# Side-chain replacements in a minibinder against a DUF35 protein

The target was a bacterial DUF35 domain-containing protein.

Target sequence: MEKSILGYKCTKCAQVHYPNRTLCRKCGHNEFTTLPLPKSGKLLTFTHLYTLPADFEVTSIGLGIVELDGGTRITGQLEIEKPEIGMKVRGDVKMVRNDGYNNYYGMVFYRA

Starting binder sequence: GNNSSDYFFRELLRYNKRLIAASGSKRAERIAREAQRELMEDELAMVLNHAIDVVKKGISEEEPASGFADNPAMERFFRELVEALRQ

The predicted pose of the binder on its target:
């Protein structure tokens, strides 16, 4: 079965967040439910990071904020050589880190 | 295995905070604490890491529309943090 990234929906105002938060950004409420997020959207902003912890398996990574279909914004890794604001992207859930005990999964975006 | 979609950003943020503390700049630490109160966790990680990259790796500090377009506070804290880290 395909893995999904879960968004965090405020139980008071329905604002969906990713990553998780202690308090809702919109209304300040402190309770959330989860829902699977779409895997496609539009790239709103991006950067590339070069200073990473030594135990990461890569020396640099792209990061971007994506407006997913349906309007939820999330941050994920980018595997896009020349990203552009407004670019259509598709995501896949991938193992982004293994610490010898656990596998950690995150959304990785590609050019659509 | 455990599947935590937000693990990556938390680890990166912890690392960036440790690098700022190791810089010896009390002003940079203060700015990072102020930013933590105003920014979302992913926004904070991007600001701290990009500022460290500018100072440590020589990456251009020109305002990247791509980095901070959603939240003007990100740009403000980024500029303040770069200045503080350069001492």
């Amino acid at each position: 079965m395909e893995k999904s990234i879960l968004g965090y929906k405020c139980t008071k105002c329905a604002q969906v967040h990713y990553p998780n938060r202690t308090l809702c950004r919109k209304c300040g409420h402190n309770e959330f439910t989860t829902l699977p997020l779409p895997k496609s959207g539009k790239l709103l902003t991006f950067t590339h990071l070069y200073t990473l912890p030594a135990d990461f398996e890569v020396t640099s990574i792209g990061l971007g904020i994506v407006e997913l279909d349906g309007g939820t914004r999330i941050t994920g890794q980018l595997e896009i050589e020349k990203p552009e604001i407004g670019m259509k992207v598709r995501g896949d859930v991938k193992m982004v880190r293994n610490d010898g005990y656990n596998n950690y999964y995150g959304m990785v975006f590609y050019r659509a | 295995g455990n599947n935590s979609s937000d693990y990556f950003f938390r680890e990166l943020l912890r690392y960036n905070k440790r690098l700022i503390a190791a810089s010896g700049s009390k002003r940079a630490e203060r700015i990072a604490r102020e930013a933590q109160r105003e920014l979302m966790e992913d926004e904070l990680a991007m600001v701290l890491n990009h500022a460290i990259d500018v100072v440590k790796k020589g990456i251009s500090e020109e305002e990247p529309a791509s980095g901070f377009a959603d939240n003007p506070a990100m740009e403000r804290f980024f500029r303040e943090l770069v200045e503080a880290l350069r001492q």

All structures and binding effects described here were predicted by computation, not measured.

## 1. S5→E and I59→V

Binder S5 grazed target Y18 and Y105, while binder I59 rested against target Y50. For S5→E with I59→V, the predicted outcome was essentially unchanged affinity, so the starting design remained the reference, the best design so far and the parent of the next mutant. The glutamate packed against target Y18 and G106 and hydrogen-bonded to the backbone at Y105 and M107, and the valine still met Y50. The added contacts brought no evident benefit.

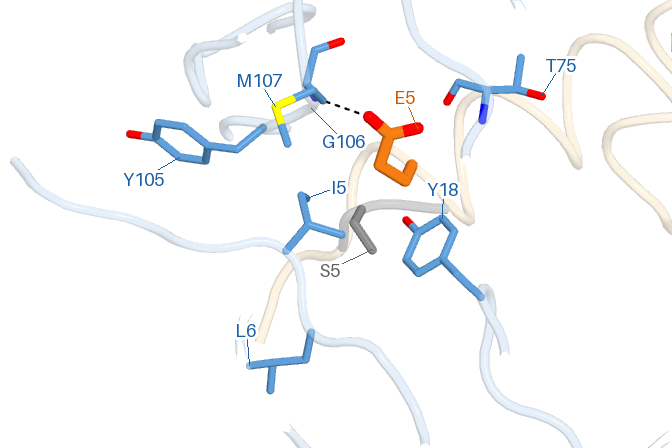
S5→E near target Y18, Y105 and M107, with the old side chain gray, the new one orange and target residues blue. Dashes in these pictures mark polar contacts in a single prediction; the text follows the consensus of the predictions, so the two can differ.

## 2. F8→Y, E41→S and G67→S

Binder F8 lay against target F56 and I61, binder E41 had no steady partner, and the backbone of binder G67 hydrogen-bonded to target T45. This mutant's predicted affinity seemed lower than the reference's. No reliable complex emerged, leaving the cause open.

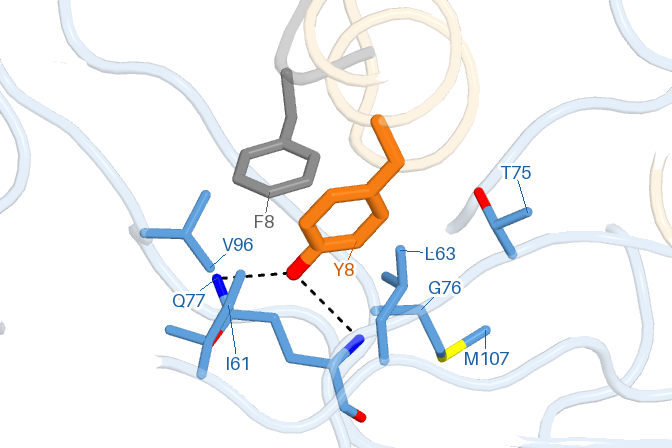
F8→Y among target I61, Q77 and V96.

## 3. E43→W and M46→F

In binder helix 3, E43 made no lasting contact, whereas M46 touched target T47 and I65. The replacements were predicted to reduce affinity. The binding geometry was uncertain, but two rigid rings may have been hard to accommodate beside the target's strands.

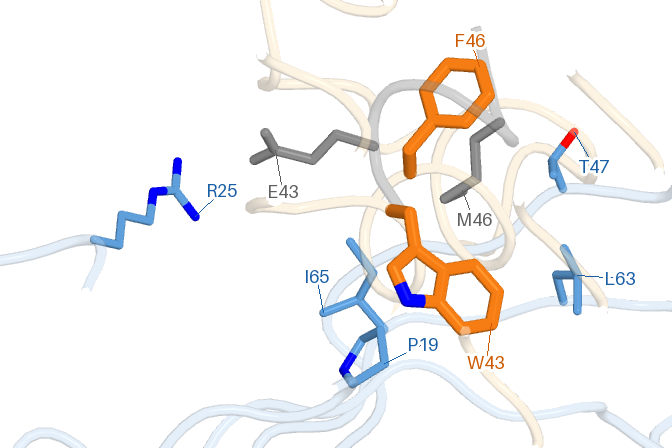
M46→F and E43→W, overlaid on the reference pose, near target R25, T47 and I65.

## 4. L19→R and E43→R

Binder L19 only brushed target T51, and binder E43 had no regular partner. The predictions suggested that two arginines here made the binder less potent at binding. It could not be placed confidently, so contacts offered no explanation.

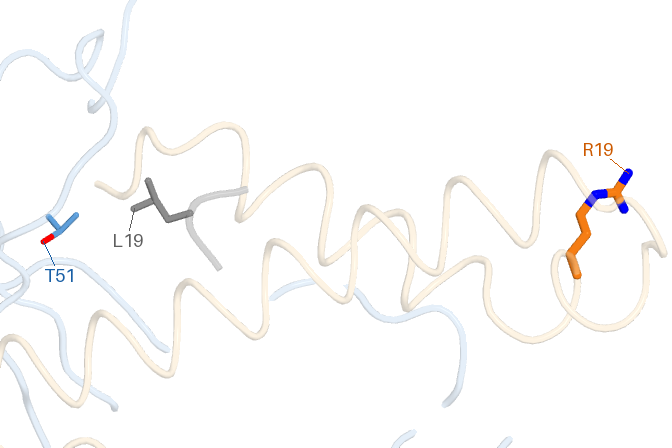
L19→R beside target T51, superimposed on the reference pose.

## 5. S5→F, Y7→R and E43→Y

Binder S5 skimmed target Y18 and Y105, binder Y7 leaned on target Y104, and binder E43 lacked steady contacts. With these replacements, computed binding came out weaker than for the reference. Lost aromatic packing at position 7 or crowding at position 5 was plausible, but there was no dependable structure to check.

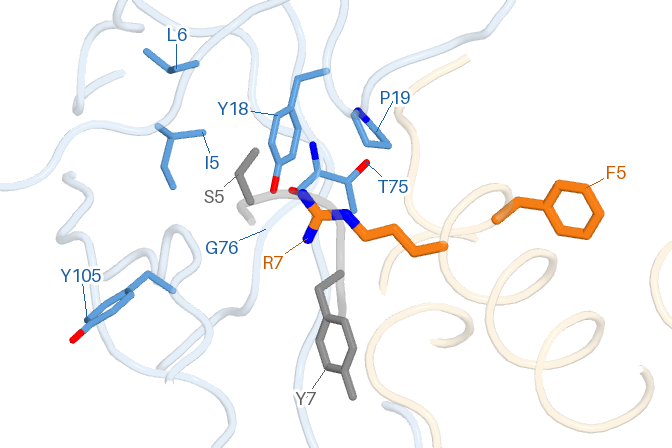
S5→F and Y7→R in the reference pose, near target Y18, T75 and Y105.

## 6. E11→V, K57→Q and N71→Q

Binder E11 formed a salt bridge with target R97, binder K57 lay against target Y50, and binder N71 had no stable contact. The predicted outcome was a loss of affinity, with an unresolved binding mode. Valine cannot form a salt bridge, which probably contributed, although that replacement was not tested alone.

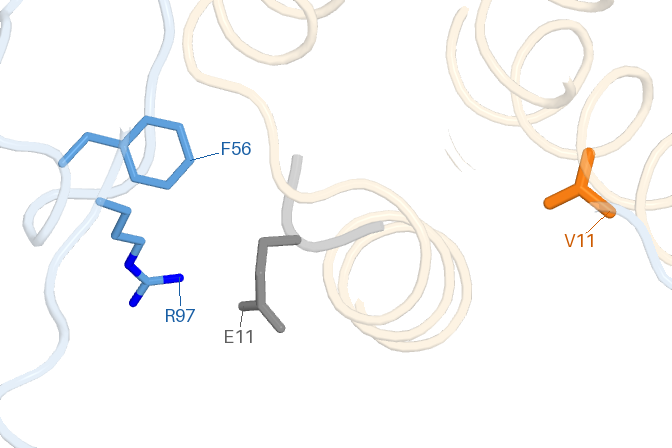
E11→V, laid onto the reference pose, with target F56 and R97.

## 7. S4→V

Binder S4, in the loop before helix 1, touched target Y104. The mutant's modelled affinity appeared to match that of the reference, which was retained. Valine added packing and a backbone hydrogen bond with target Y105, but binder H50 lost its bond to target T47, perhaps cancelling the benefit.

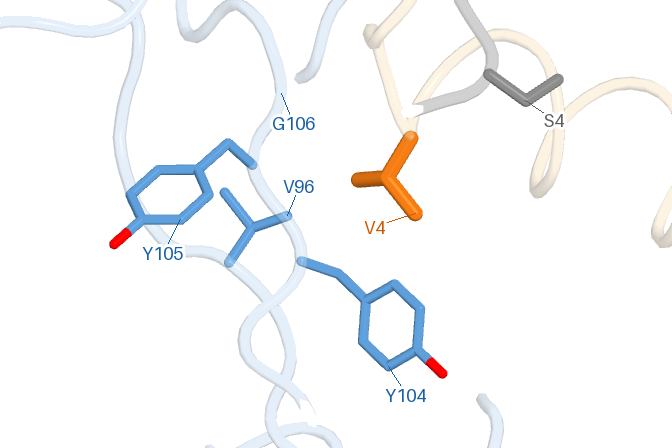
S4→V near target Y104 and Y105, with the reference binder laid onto the new pose.

## 8. A45→L and D53→S

In binder helix 3, A45 made no steady contact, while D53 packed against target Y50 and hydrogen-bonded to T51 and the backbone of both residues. The replacements were predicted to enhance affinity greatly, and this mutant became the reference.

The leucine reached target L49 and L63, plausibly covering a hydrophobic patch that alanine was too short to bury. The serine kept all the aspartate's contacts except the bond to the Y50 backbone, and may have avoided the cost of burying a charge. Binder F8 also gained contacts with target V96 and R97. Neither replacement could be credited separately.

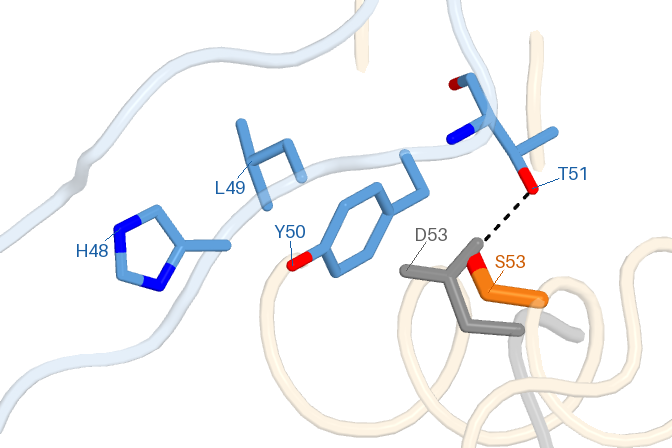
D53→S beside target Y50 and T51.

## 9. F8→H

Binder F8, in helix 1, now touched target F56, I61, V96 and R97. The predictions suggested that F8→H made the binder far more potent at binding, and it was carried into the new reference.

Histidine kept target F56 and R97, gave up I61 and V96, and reached Y104. Elsewhere, binder H50 gained hydrogen bonds to target T47 and the H48 backbone. The smaller ring may have let the binder settle more comfortably against the target.

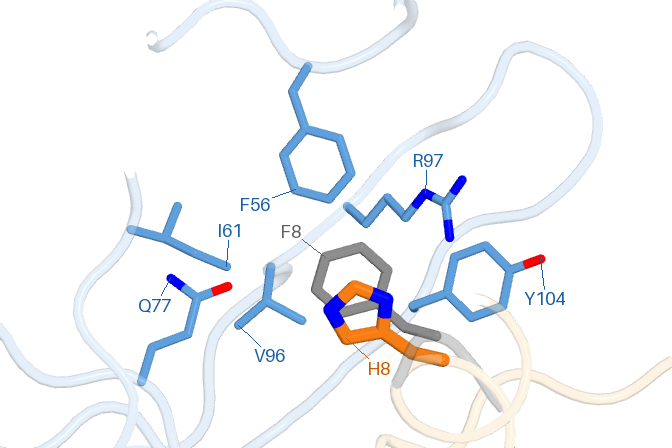
F8→H among target F56, R97 and Y104.

## 10. S5→Y, D6→F and K57→V

Binder S5 shared a backbone hydrogen bond with target Y105. Binder D6 and K57 packed against and hydrogen-bonded to target Y18 and Y50, respectively. With the three replacements, predicted binding came out far weaker than for the reference.

The tyrosine added contacts around target T75 and G76, but the phenylalanine met P19 instead of Y18, and the valine scarcely reached Y50. The extra aromatic packing apparently could not make up for the lost interactions.

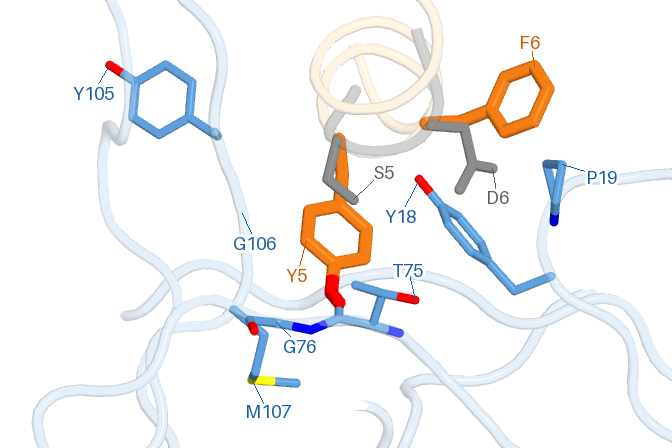
S5→Y and D6→F near target Y18, P19 and Y105.

## 11. D6→E, H8→L and A65→L

Binder D6 touched and hydrogen-bonded to target Y18, binder H8 contacted target F56, R97 and Y104, and binder A65 had no steady partner. The predicted outcome was a gain of affinity, and all three replacements entered the reference.

Binder E6 preserved the bond to target Y18, binder L8 stayed against target F56 and R97, and binder L65 still lacked a partner. Leucine may have suited the greasy F56 ring, and both glutamate and leucine favor helices more than aspartate and histidine do. Their individual shares remained unknown.

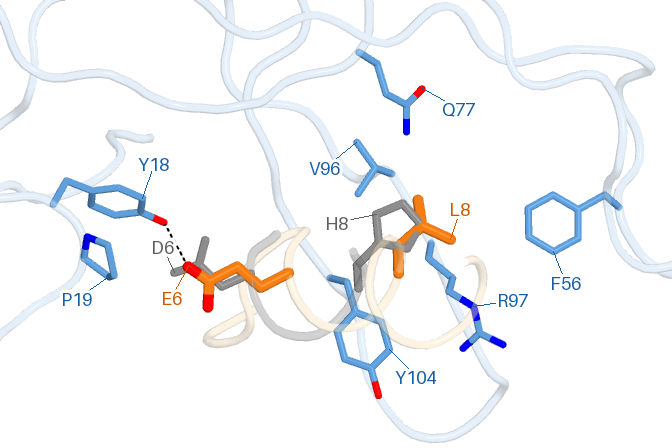
H8→L and D6→E with target Y18, F56 and R97.

## 12. D42→E

Binder D42, in helix 3, sat against target T75 and hydrogen-bonded to it. The mutant's computed affinity appeared far lower than the reference's. Glutamate met target I65 instead, and binder E63 lost contacts with target F46 and T47. Since the charge was unchanged, the extra length was the likely problem.

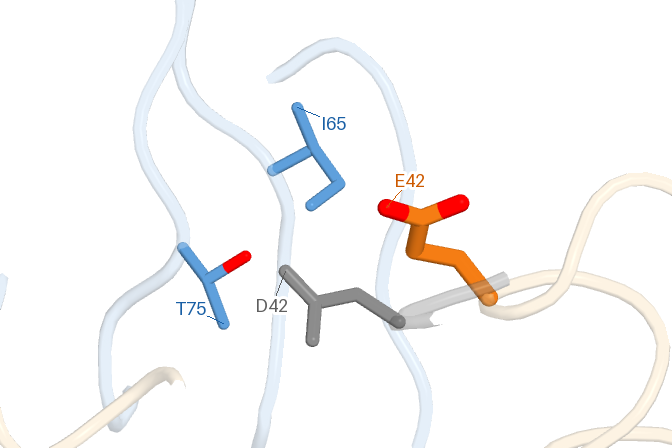
D42→E near target I65 and T75.

## 13. E63→L

Binder E63, in helix 4, lay along target F46, T47 and H48, hydrogen-bonding to the last two. The replacement was predicted to reduce affinity sharply. Leucine made no lasting contact, and binder F68 and D70 lost their packing against target T45 and I85, respectively. The glutamate's polar network probably helped hold this part of the binder in place.

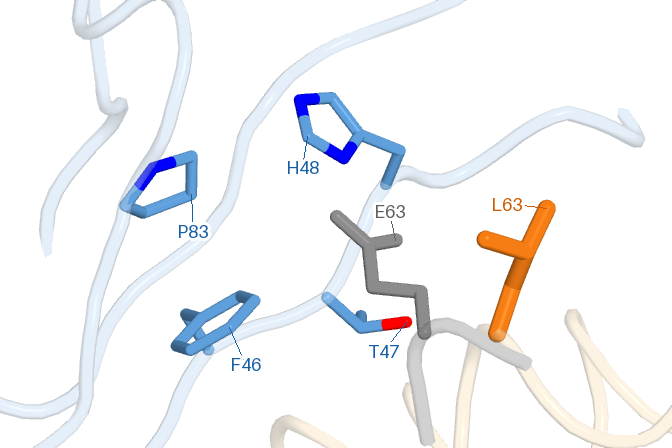
E63→L beside target F46, T47 and H48.

## 14. S4→Y, Y7→V and N49→F

Binder S4 lightly touched target Y18, Y104 and Y105, and binder Y7 rested on Y104. Binder N49 packed against target L49 and T51 and hydrogen-bonded to the Y50 and T51 backbone. As modelled, the replacements left the binder far less potent at binding.

The tyrosine only grazed target Y105, and the valine kept Y104. The phenylalanine met target L49 and L63 without the asparagine's hydrogen bonds, and the binder shifted, possibly to make room for the ring.

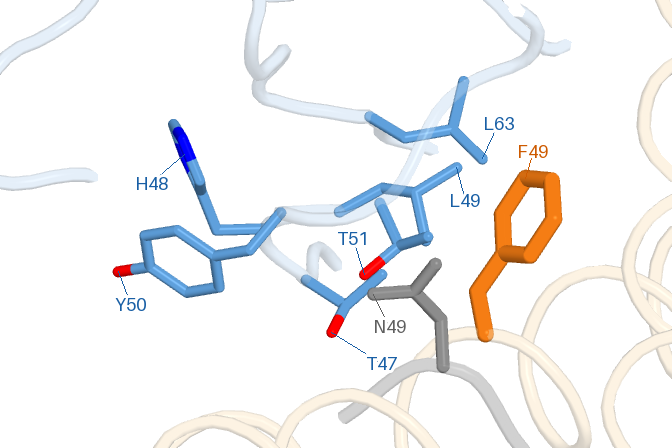
N49→F among target L49, Y50, T51 and L63.

## 15. N49→S and G67→K

Binder N49 bonded to the backbone of target Y50 and T51, while binder G67 paired backbone to backbone with target F46. With both replaced, predicted binding came out much weaker than for the reference. Serine merely touched target L49, and lysine met I85. Lost backbone hydrogen bonds at either site could have been responsible.

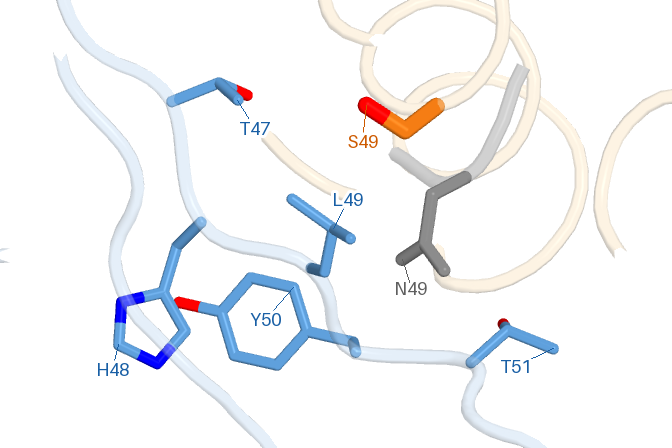
N49→S near target L49, Y50 and T51.

## 16. D42→P and H50→S

Binder D42 hydrogen-bonded to target T75. Binder H50 bonded to target T47 and the H48 backbone and touched Y50. The predicted outcome was little change in affinity, and the reference stood.

Proline packed against target I65 and T75, and serine kept the T47 bond. Compact packing may therefore have substituted for the hydrogen bond at position 42, although the two replacements could have offset each other.

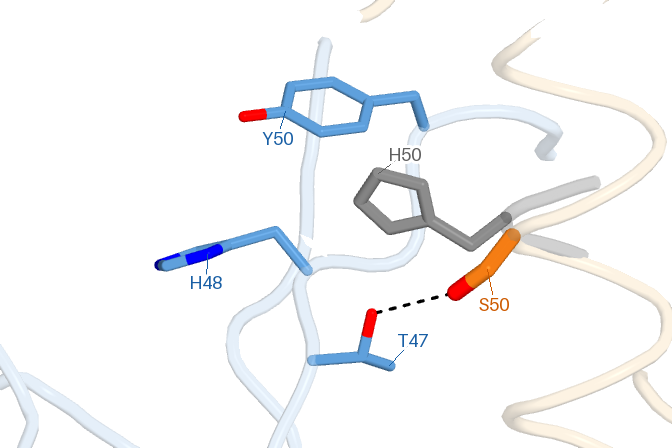
H50→S beside target T47, H48 and Y50.

## 17. S5→Y and N49→F

Binder S5 hydrogen-bonded to the backbone of target Y105, and binder N49 to that of target Y50 and T51. Predicted affinity seemed far lower than the reference's, and no trustworthy arrangement was found. Both replacements had appeared in earlier unfavorable mutants, suggesting that at least one site tolerated rings poorly.

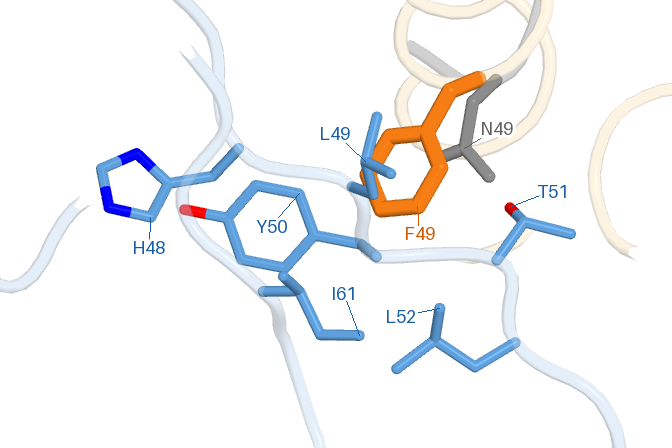
N49→F, overlaid on the reference pose, near target L49, Y50 and T51.

## The final design and the target's preferences

Mutant 11 was the best overall, with far stronger predicted binding than the start. It carried D6→E, F8→L, A45→L, D53→S and A65→L.

Final binder sequence: GNNSSEYLFRELLRYNKRLIAASGSKRAERIAREAQRELMEDELLMVLNHAISVVKKGISEEEPLSGFADNPAMERFFRELVEALRQ

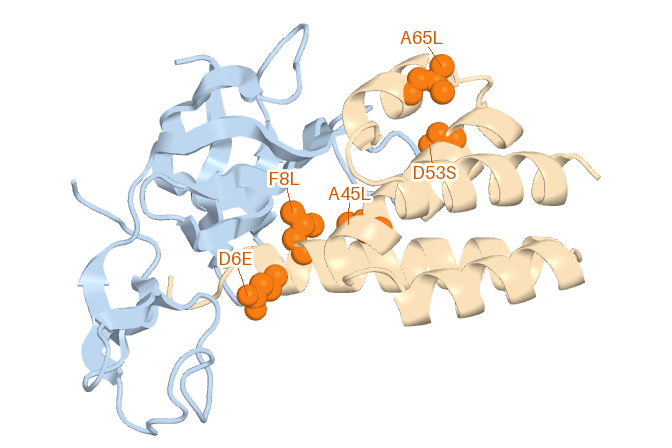
The final complex, with the target pale blue, the binder pale orange and side chains differing from the start as orange spheres.

The predictions favored hydrophobic packing supported by well-placed hydrogen bonds. Binder L45 and M46 covered target L49, L63 and I65, while binder F9, L12 and Y15 extended the packing from helix 1. At binder position 8, histidine was preferred to phenylalanine, and leucine served in the best combination.

The favored polar groups were binder N49 and a small, neutral S53 against target Y50 and T51, binder E63 against target T47 and H48, and acidic side chains at binder positions 6 and 11 facing target Y18 and R97.

The clearest changes to avoid, each tested alone, were lengthening binder D42 to glutamate and replacing binder E63 with leucine. On the weaker evidence of combined replacements, the predictions also disfavored aromatic rings at binder position 5 and the loss of binder E11, N49 or G67.